An antibody Fv against an Actinomycetota NADH-plastoquinone oxidoreductase subunit

The surface this antibody covers combines loops and short helices, with aromatic, small polar and charged side chains. It belongs to an NADH-plastoquinone oxidoreductase subunit from unclassified Actinomycetota, and the sequence may represent just one domain. Nothing here is measured: all structures and outcomes are computed predictions.

Target: MSDPSGRVPHIDLEWGPTLDAGACTGCGACIEWCRHGVYRWTEDGSRVEVEVKTRCVVGCSHCATLCPEGALSFPTFEEIKRLRRGA

Starting Fv: VH: QVQLQQSGPGLVKPSQTLSLTCAISGDTDLFEFLFWNWIRQSPSRGLEWLGRIHPLYPGANDYALSVKSRITINPDTSKNQFSLQLNSVTPEDTAVYYCARESNSYIDQEGIWGQGTLVTVSS VL: DIQMTQSPSSLSASVGDRVTITCRASQTIYRLLAWYQQKPGKAPKLLIYAASSLQSGVPSRFSGSGSGTDFTLTISSLQPEDFATYYCQQDYRPTTFGQGTKVEIK

Binder residues carry HC (heavy chain) or LC (light chain), and residues without a prefix are the target's. Numbering runs sequentially along each chain. Each step modifies the baseline, the best design up to that point.

Step 1 changes HC F to H at position 33 (CDR-H1), HC Y to L at 57 (CDR-H2), LC R to H at 31 (CDR-L1) and LC Y to D at 92 (CDR-L3). One would expect far weaker binding than the baseline's. The original side chains touch L13, V58, H10, T65 and W33, among others. The variant cannot be placed reliably on the target, so the cause is unclear.

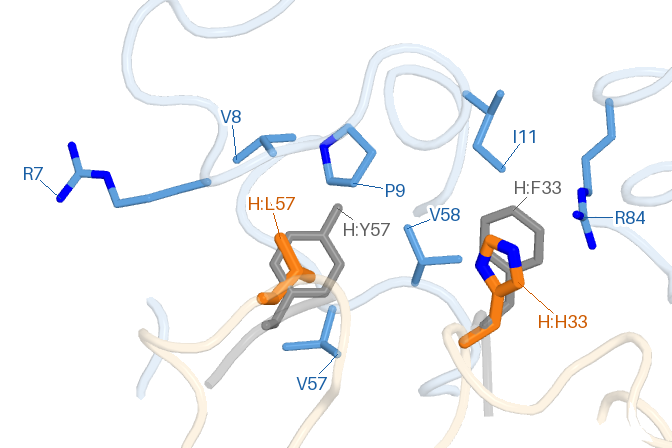
HC Y57L and F33H near target V8, V57, V58 and R84, with old side chains gray, new ones orange and target residues blue. These views use one predicted model apiece and draw its polar contacts as dashes; a bond that most other predictions lack is treated as absent in the text.

Step 2 changes HC E to I at position 102 and Y to L at 106, both in CDR-H3. The pair is predicted to improve binding and becomes the baseline. HC Y106 lies across S61, A64, S73 and F74, whereas the leucine rests on T65 and forms a backbone hydrogen bond to it. HC I107 shifts from F77 to S61 and A64. HC I102 makes no lasting contact, but removing a charge beside H62 may help the loop settle.

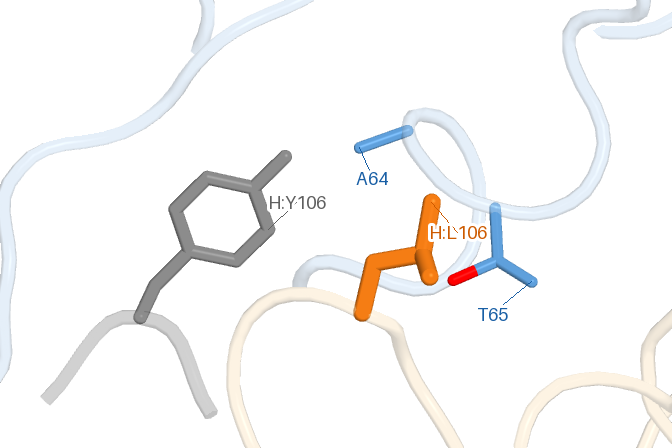
HC Y106L beside target A64 and T65, with the old binder overlaid on the new pose.

Step 3 changes HC L to R at position 30 (CDR-H1) and LC D to N at 91 (CDR-L3). The predicted effect on binding is unfavorable. The arginine keeps F77 but loses the leucine's packing against I80 and K81, a positive stretch that may repel it. The asparagine gives up the aspartate's hydrogen bonds to H62, suggesting that an amide is a poor substitute for the carboxylate.

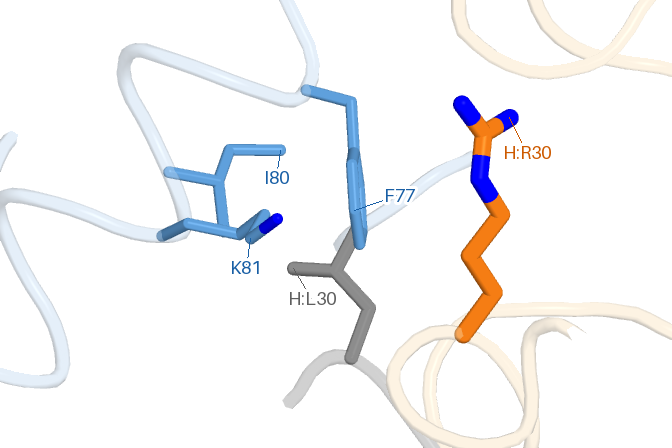
HC L30R beside target F77, I80 and K81.

Step 4 changes HC L to Q at position 30 and LC R to W at 31. This variant is expected to bind far more weakly. Glutamine also retains only F77. Tryptophan reaches L66 and P68, but that packing apparently cannot replace the arginine's hydrogen bonds to the backbone of T65 and C67.

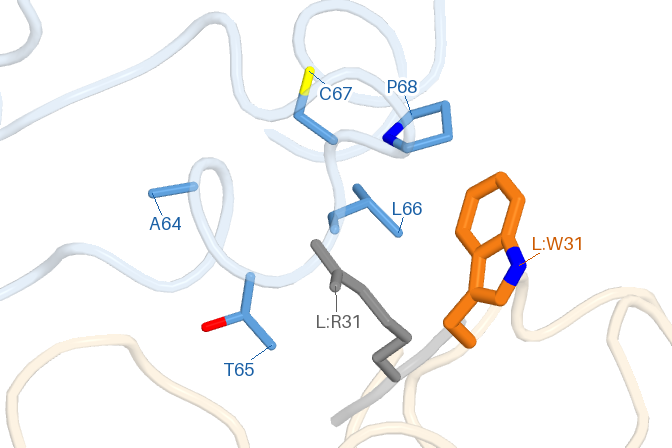
LC R31W beside target T65, L66, C67 and P68.

Step 5 changes HC E to R at position 32 (CDR-H1) and LC R to D at 93 (CDR-L3). These charge reversals make modelled binding much worse. The HC salt bridge to R84 becomes a close pairing of positive charges. LC D93 loses the arginine's packing on W33 and its hydrogen bonds to the E32 and W33 backbone, without engaging nearby R35.

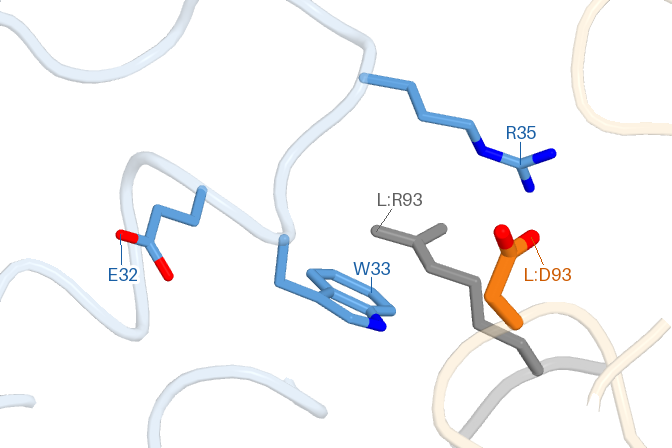
LC R93D beside target E32, W33 and R35.

Step 6 changes HC D to Y at position 27 (CDR-H1) and LC D to N at 91. The computed effect is unfavorable for binding. The tyrosine forfeits a salt bridge to K81 and finds no new partner, while the asparagine again only grazes H62.

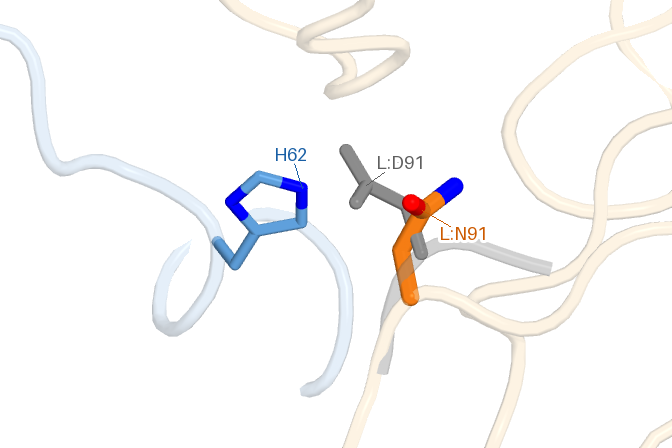
LC D91N beside target H62.

Step 7 changes LC R to Y at position 31 and A to H at 50 (CDR-L2). One would expect a looser complex. The histidine packs against T65 more than alanine does, but the tyrosine loses the backbone hydrogen bonds and HC L106 leaves T65. The new rings may crowd this spot.

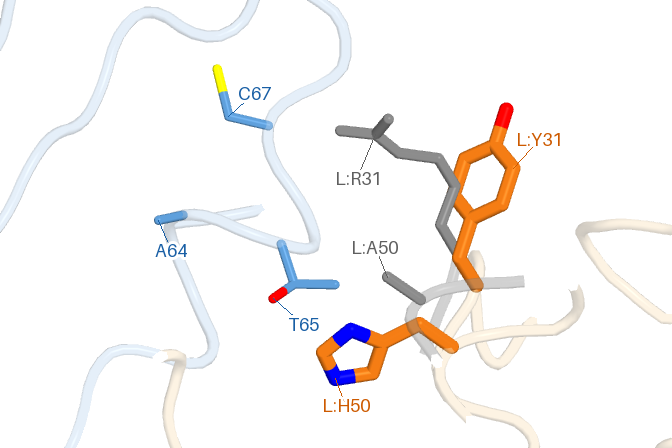
LC R31Y and A50H beside target A64, T65 and C67.

Step 8 changes HC L to I at position 34 and F to V at 35 in CDR-H1, plus L to V at 106 and I to K at 107. Together they lower predicted affinity. HC I34 still touches F77, but HC V35 seems too short to reach V57 and C60. HC V106 moves from T65 to F77, and the charged lysine abandons the isoleucine's place against S61, A64 and F74.

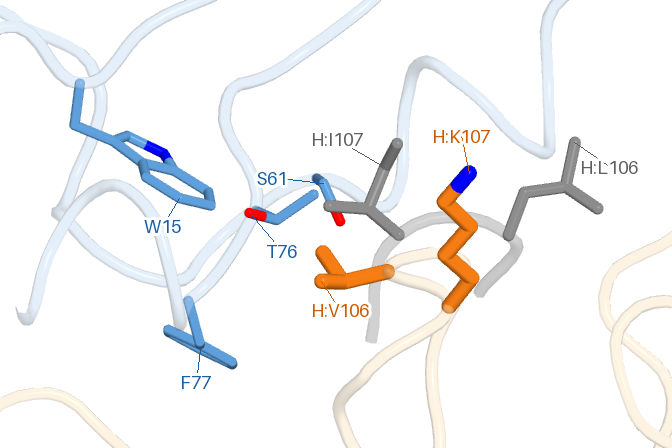
HC I107K and L106V near target W15, S61 and F77, with the old binder overlaid on the new pose.

Step 9 changes LC R to L at position 31 and Y to F at 92. The modelled effect on binding is negative. Phenylalanine preserves packing on W33 and L66 and adds E32. The likelier cause is the leucine, which has no side-chain donor for the backbone of T65 and C67.

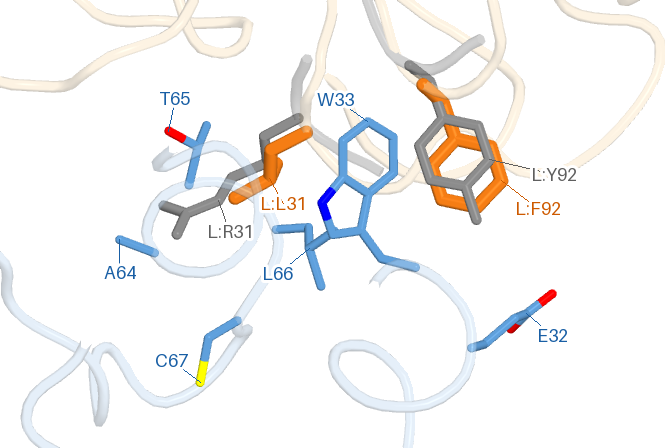
LC Y92F and R31L near target E32, W33, T65, L66 and C67.

Step 10 changes HC D to N at position 29 (CDR-H1), S to D at 105 (CDR-H3) and L to P at 106, plus LC D to S at 91. Binding is expected to weaken. HC D105 keeps the serine's hydrogen bond to S61 and also bonds to H62. However, HC N29 loses the salt bridge to R85, the proline trades T65 for A64, and LC S91 hardly reaches H62.

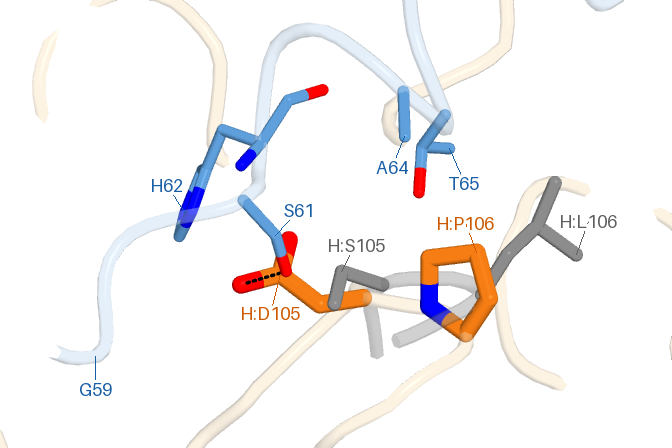
HC S105D and L106P beside target S61, H62, A64 and T65.

Step 11 changes HC D to E at position 29, F to Y at 33, G to E at 59 (CDR-H2) and S to G at 103 (CDR-H3). The set strengthens predicted binding and becomes the baseline. The longer HC E29 packs on K81 and pairs with both R84 and R85, while HC E32 releases R84. The tyrosine keeps its packing on L13, V58 and R84 and adds a hydrogen bond to the V8 backbone. The other replacements make no stable contact, and the gain cannot be assigned to any one change.

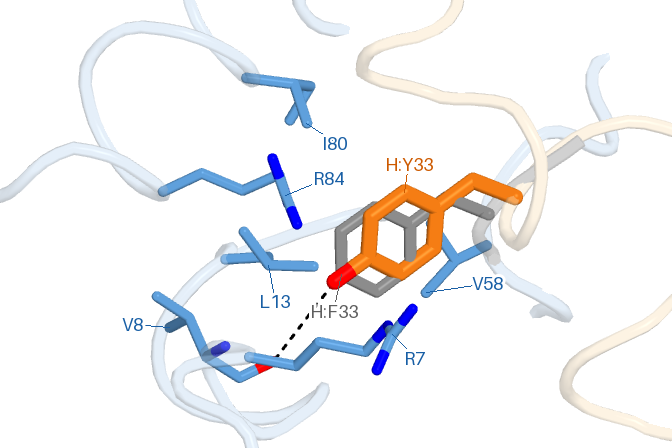
HC F33Y beside target V8, L13, V58 and R84.

Step 12 changes HC Q to T at position 109 (CDR-H3) and LC T to S at 95 (CDR-L3). The predicted effect is roughly neutral, and the baseline stays. Neither position holds the target before or after.

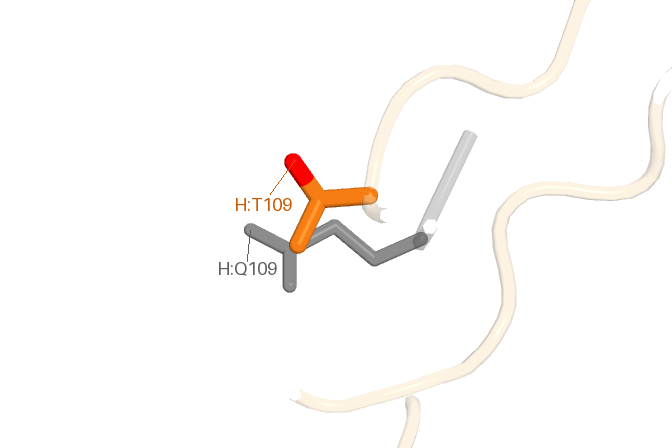
HC Q109T, with no target residue near enough to draw.

Step 13 changes HC Y to I at position 57 and S to D at 105. One would expect tighter binding, and this variant becomes the baseline. The isoleucine keeps V57 but loses V58. Where the serine only brushes the surface, the aspartate hydrogen-bonds to S61 and H62 and packs against T65. That plausibly explains the gain, and suggests its companions in step 10 masked a benefit, though it is never tested alone.

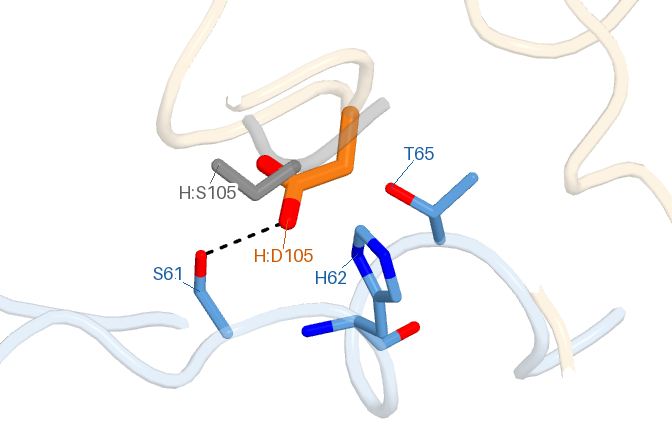
HC S105D beside target S61, H62 and T65.

Step 14 changes LC Y to F at position 92 and R to Y at 93. Modelled binding is about the same, so neither is kept. Phenylalanine again preserves the aromatic packing. LC Y93 loses W33 and the backbone hydrogen bonds but rests on R35 without the arginine's like charge, so the effects may cancel.

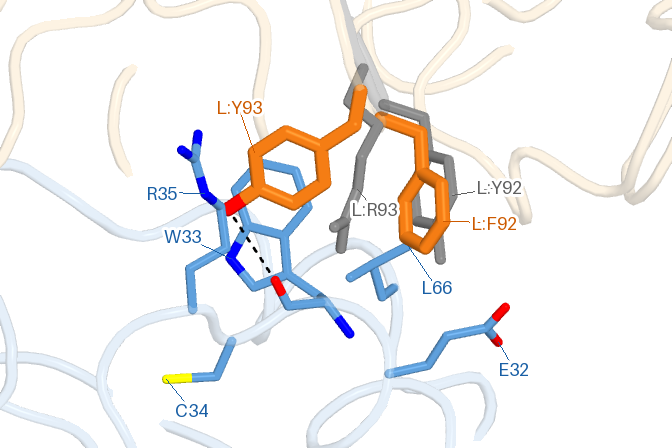
LC Y92F and R93Y beside target E32, W33, R35 and L66.

Step 15 changes HC E to Q at position 29 and I to L at 107, plus LC R to N at 31 and L to V at 32 (CDR-L1). The computed effect is strongly unfavorable. Neutral glutamine loses the salt bridges to R84 and R85. HC L107 moves from S61, A64 and F74 to W15, G59 and F77. Of the shorter LC side chains, asparagine misses C67 and valine misses T65.

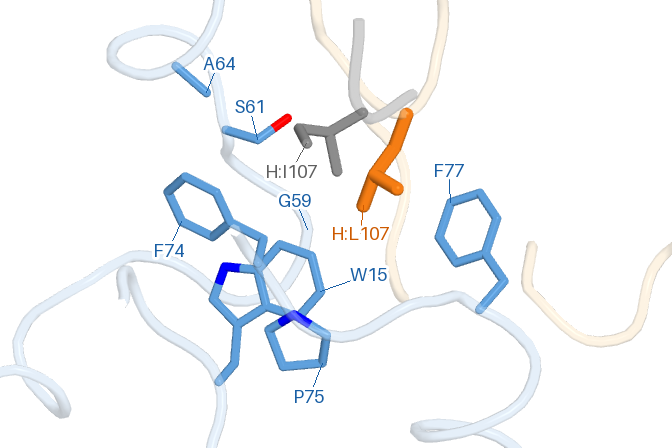
HC I107L among target W15, G59, S61, A64, F74 and F77.

Step 16 changes HC F to N at position 35 and G to L at 103. Far weaker binding is expected. The phenylalanine covers V57, G59 and C60, which the small polar asparagine leaves bare. The leucine adds bulk without a lasting contact, and LC D91 stops packing on H62.

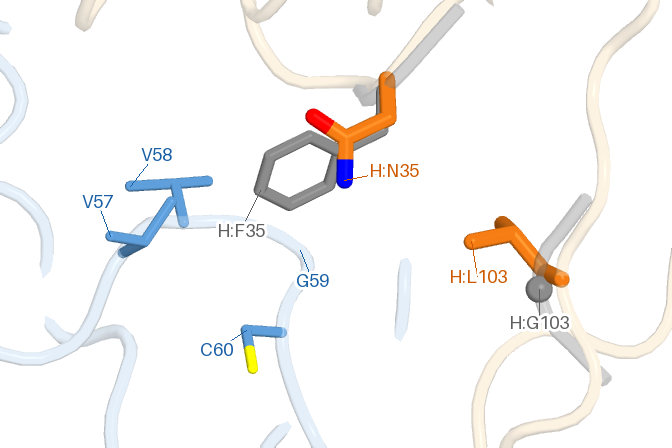
HC F35N and G103L beside target V57, V58, G59 and C60.

Step 17 changes HC F to S at position 35 and D to L at 105, plus LC Y to V at 30 (CDR-L1) and D to Y at 91. Predicted binding becomes much worse, and no dependable pose emerges. The variant removes the aspartates at H62, the ring over V57 and C60, and the tyrosine against A29, E32 and L66. Their separate roles cannot be resolved.

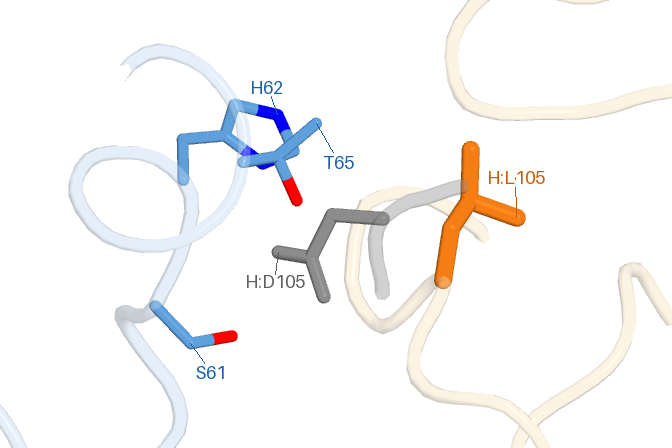
HC D105L near target S61, H62 and T65, with the variant overlaid on the earlier design's pose.

Step 18 changes HC L to M at position 30 and I to D at 107. The modelled effect is unfavorable for binding. Methionine keeps F77 and K81 and adds I80. The aspartate leaves S61, A64 and F74 for F77, and HC F35 slips off V57 and G59. A charge in the isoleucine's largely nonpolar site is the likelier problem.

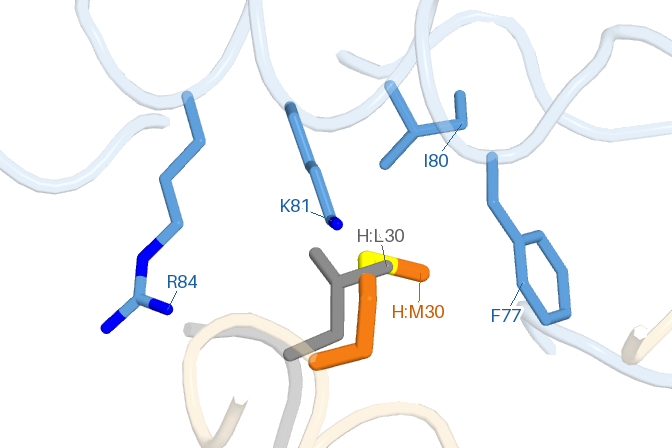
HC L30M beside target F77, I80, K81 and R84.

The best design is the baseline from step 13. It combines the replacements of steps 2, 11 and 13, leaves the LC unchanged, and is predicted to bind far better than the start, with a confidently modelled interface.

Final Fv: VH: QVQLQQSGPGLVKPSQTLSLTCAISGDTELFEYLFWNWIRQSPSRGLEWLGRIHPLIPEANDYALSVKSRITINPDTSKNQFSLQLNSVTPEDTAVYYCARIGNDLIDQEGIWGQGTLVTVSS VL: DIQMTQSPSSLSASVGDRVTITCRASQTIYRLLAWYQQKPGKAPKLLIYAASSLQSGVPSRFSGSGSGTDFTLTISSLQPEDFATYYCQQDYRPTTFGQGTKVEIK

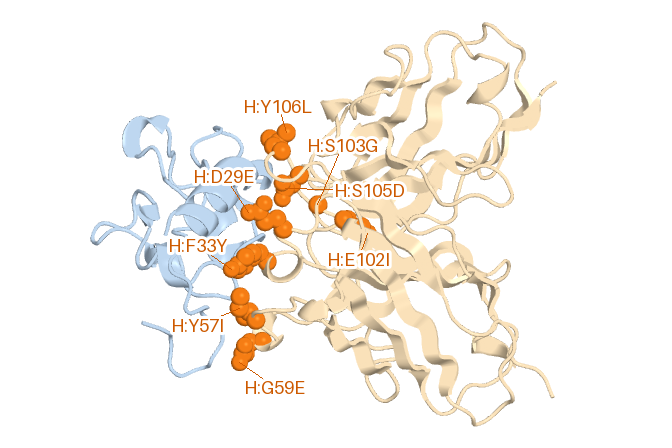
The final complex, with the target pale blue, the binder pale orange and side chains that differ from the start as orange spheres.

The predictions favor the following features, each inferred from replacements made in groups. Around S61 and H62, the target suits aspartates at HC 105 and LC 91. The backbone of T65 and C67 suits the long hydrogen-bond donor LC R31. The basic stretch of K81, R84 and R85 suits acids at HC 27 and 29. Nonpolar packing comes from HC F35 over V57 and C60, HC Y33 on L13 and V58, HC L30 on F77, HC L106 on T65 and HC I107 against A64 and F74. W33 and L66 accept either tyrosine or phenylalanine at LC 92. The changes to avoid are neutralizing those acids, placing positive charge near K81 or R84, shrinking HC F35, and replacing LC R31 or HC I107, where even leucine packs differently.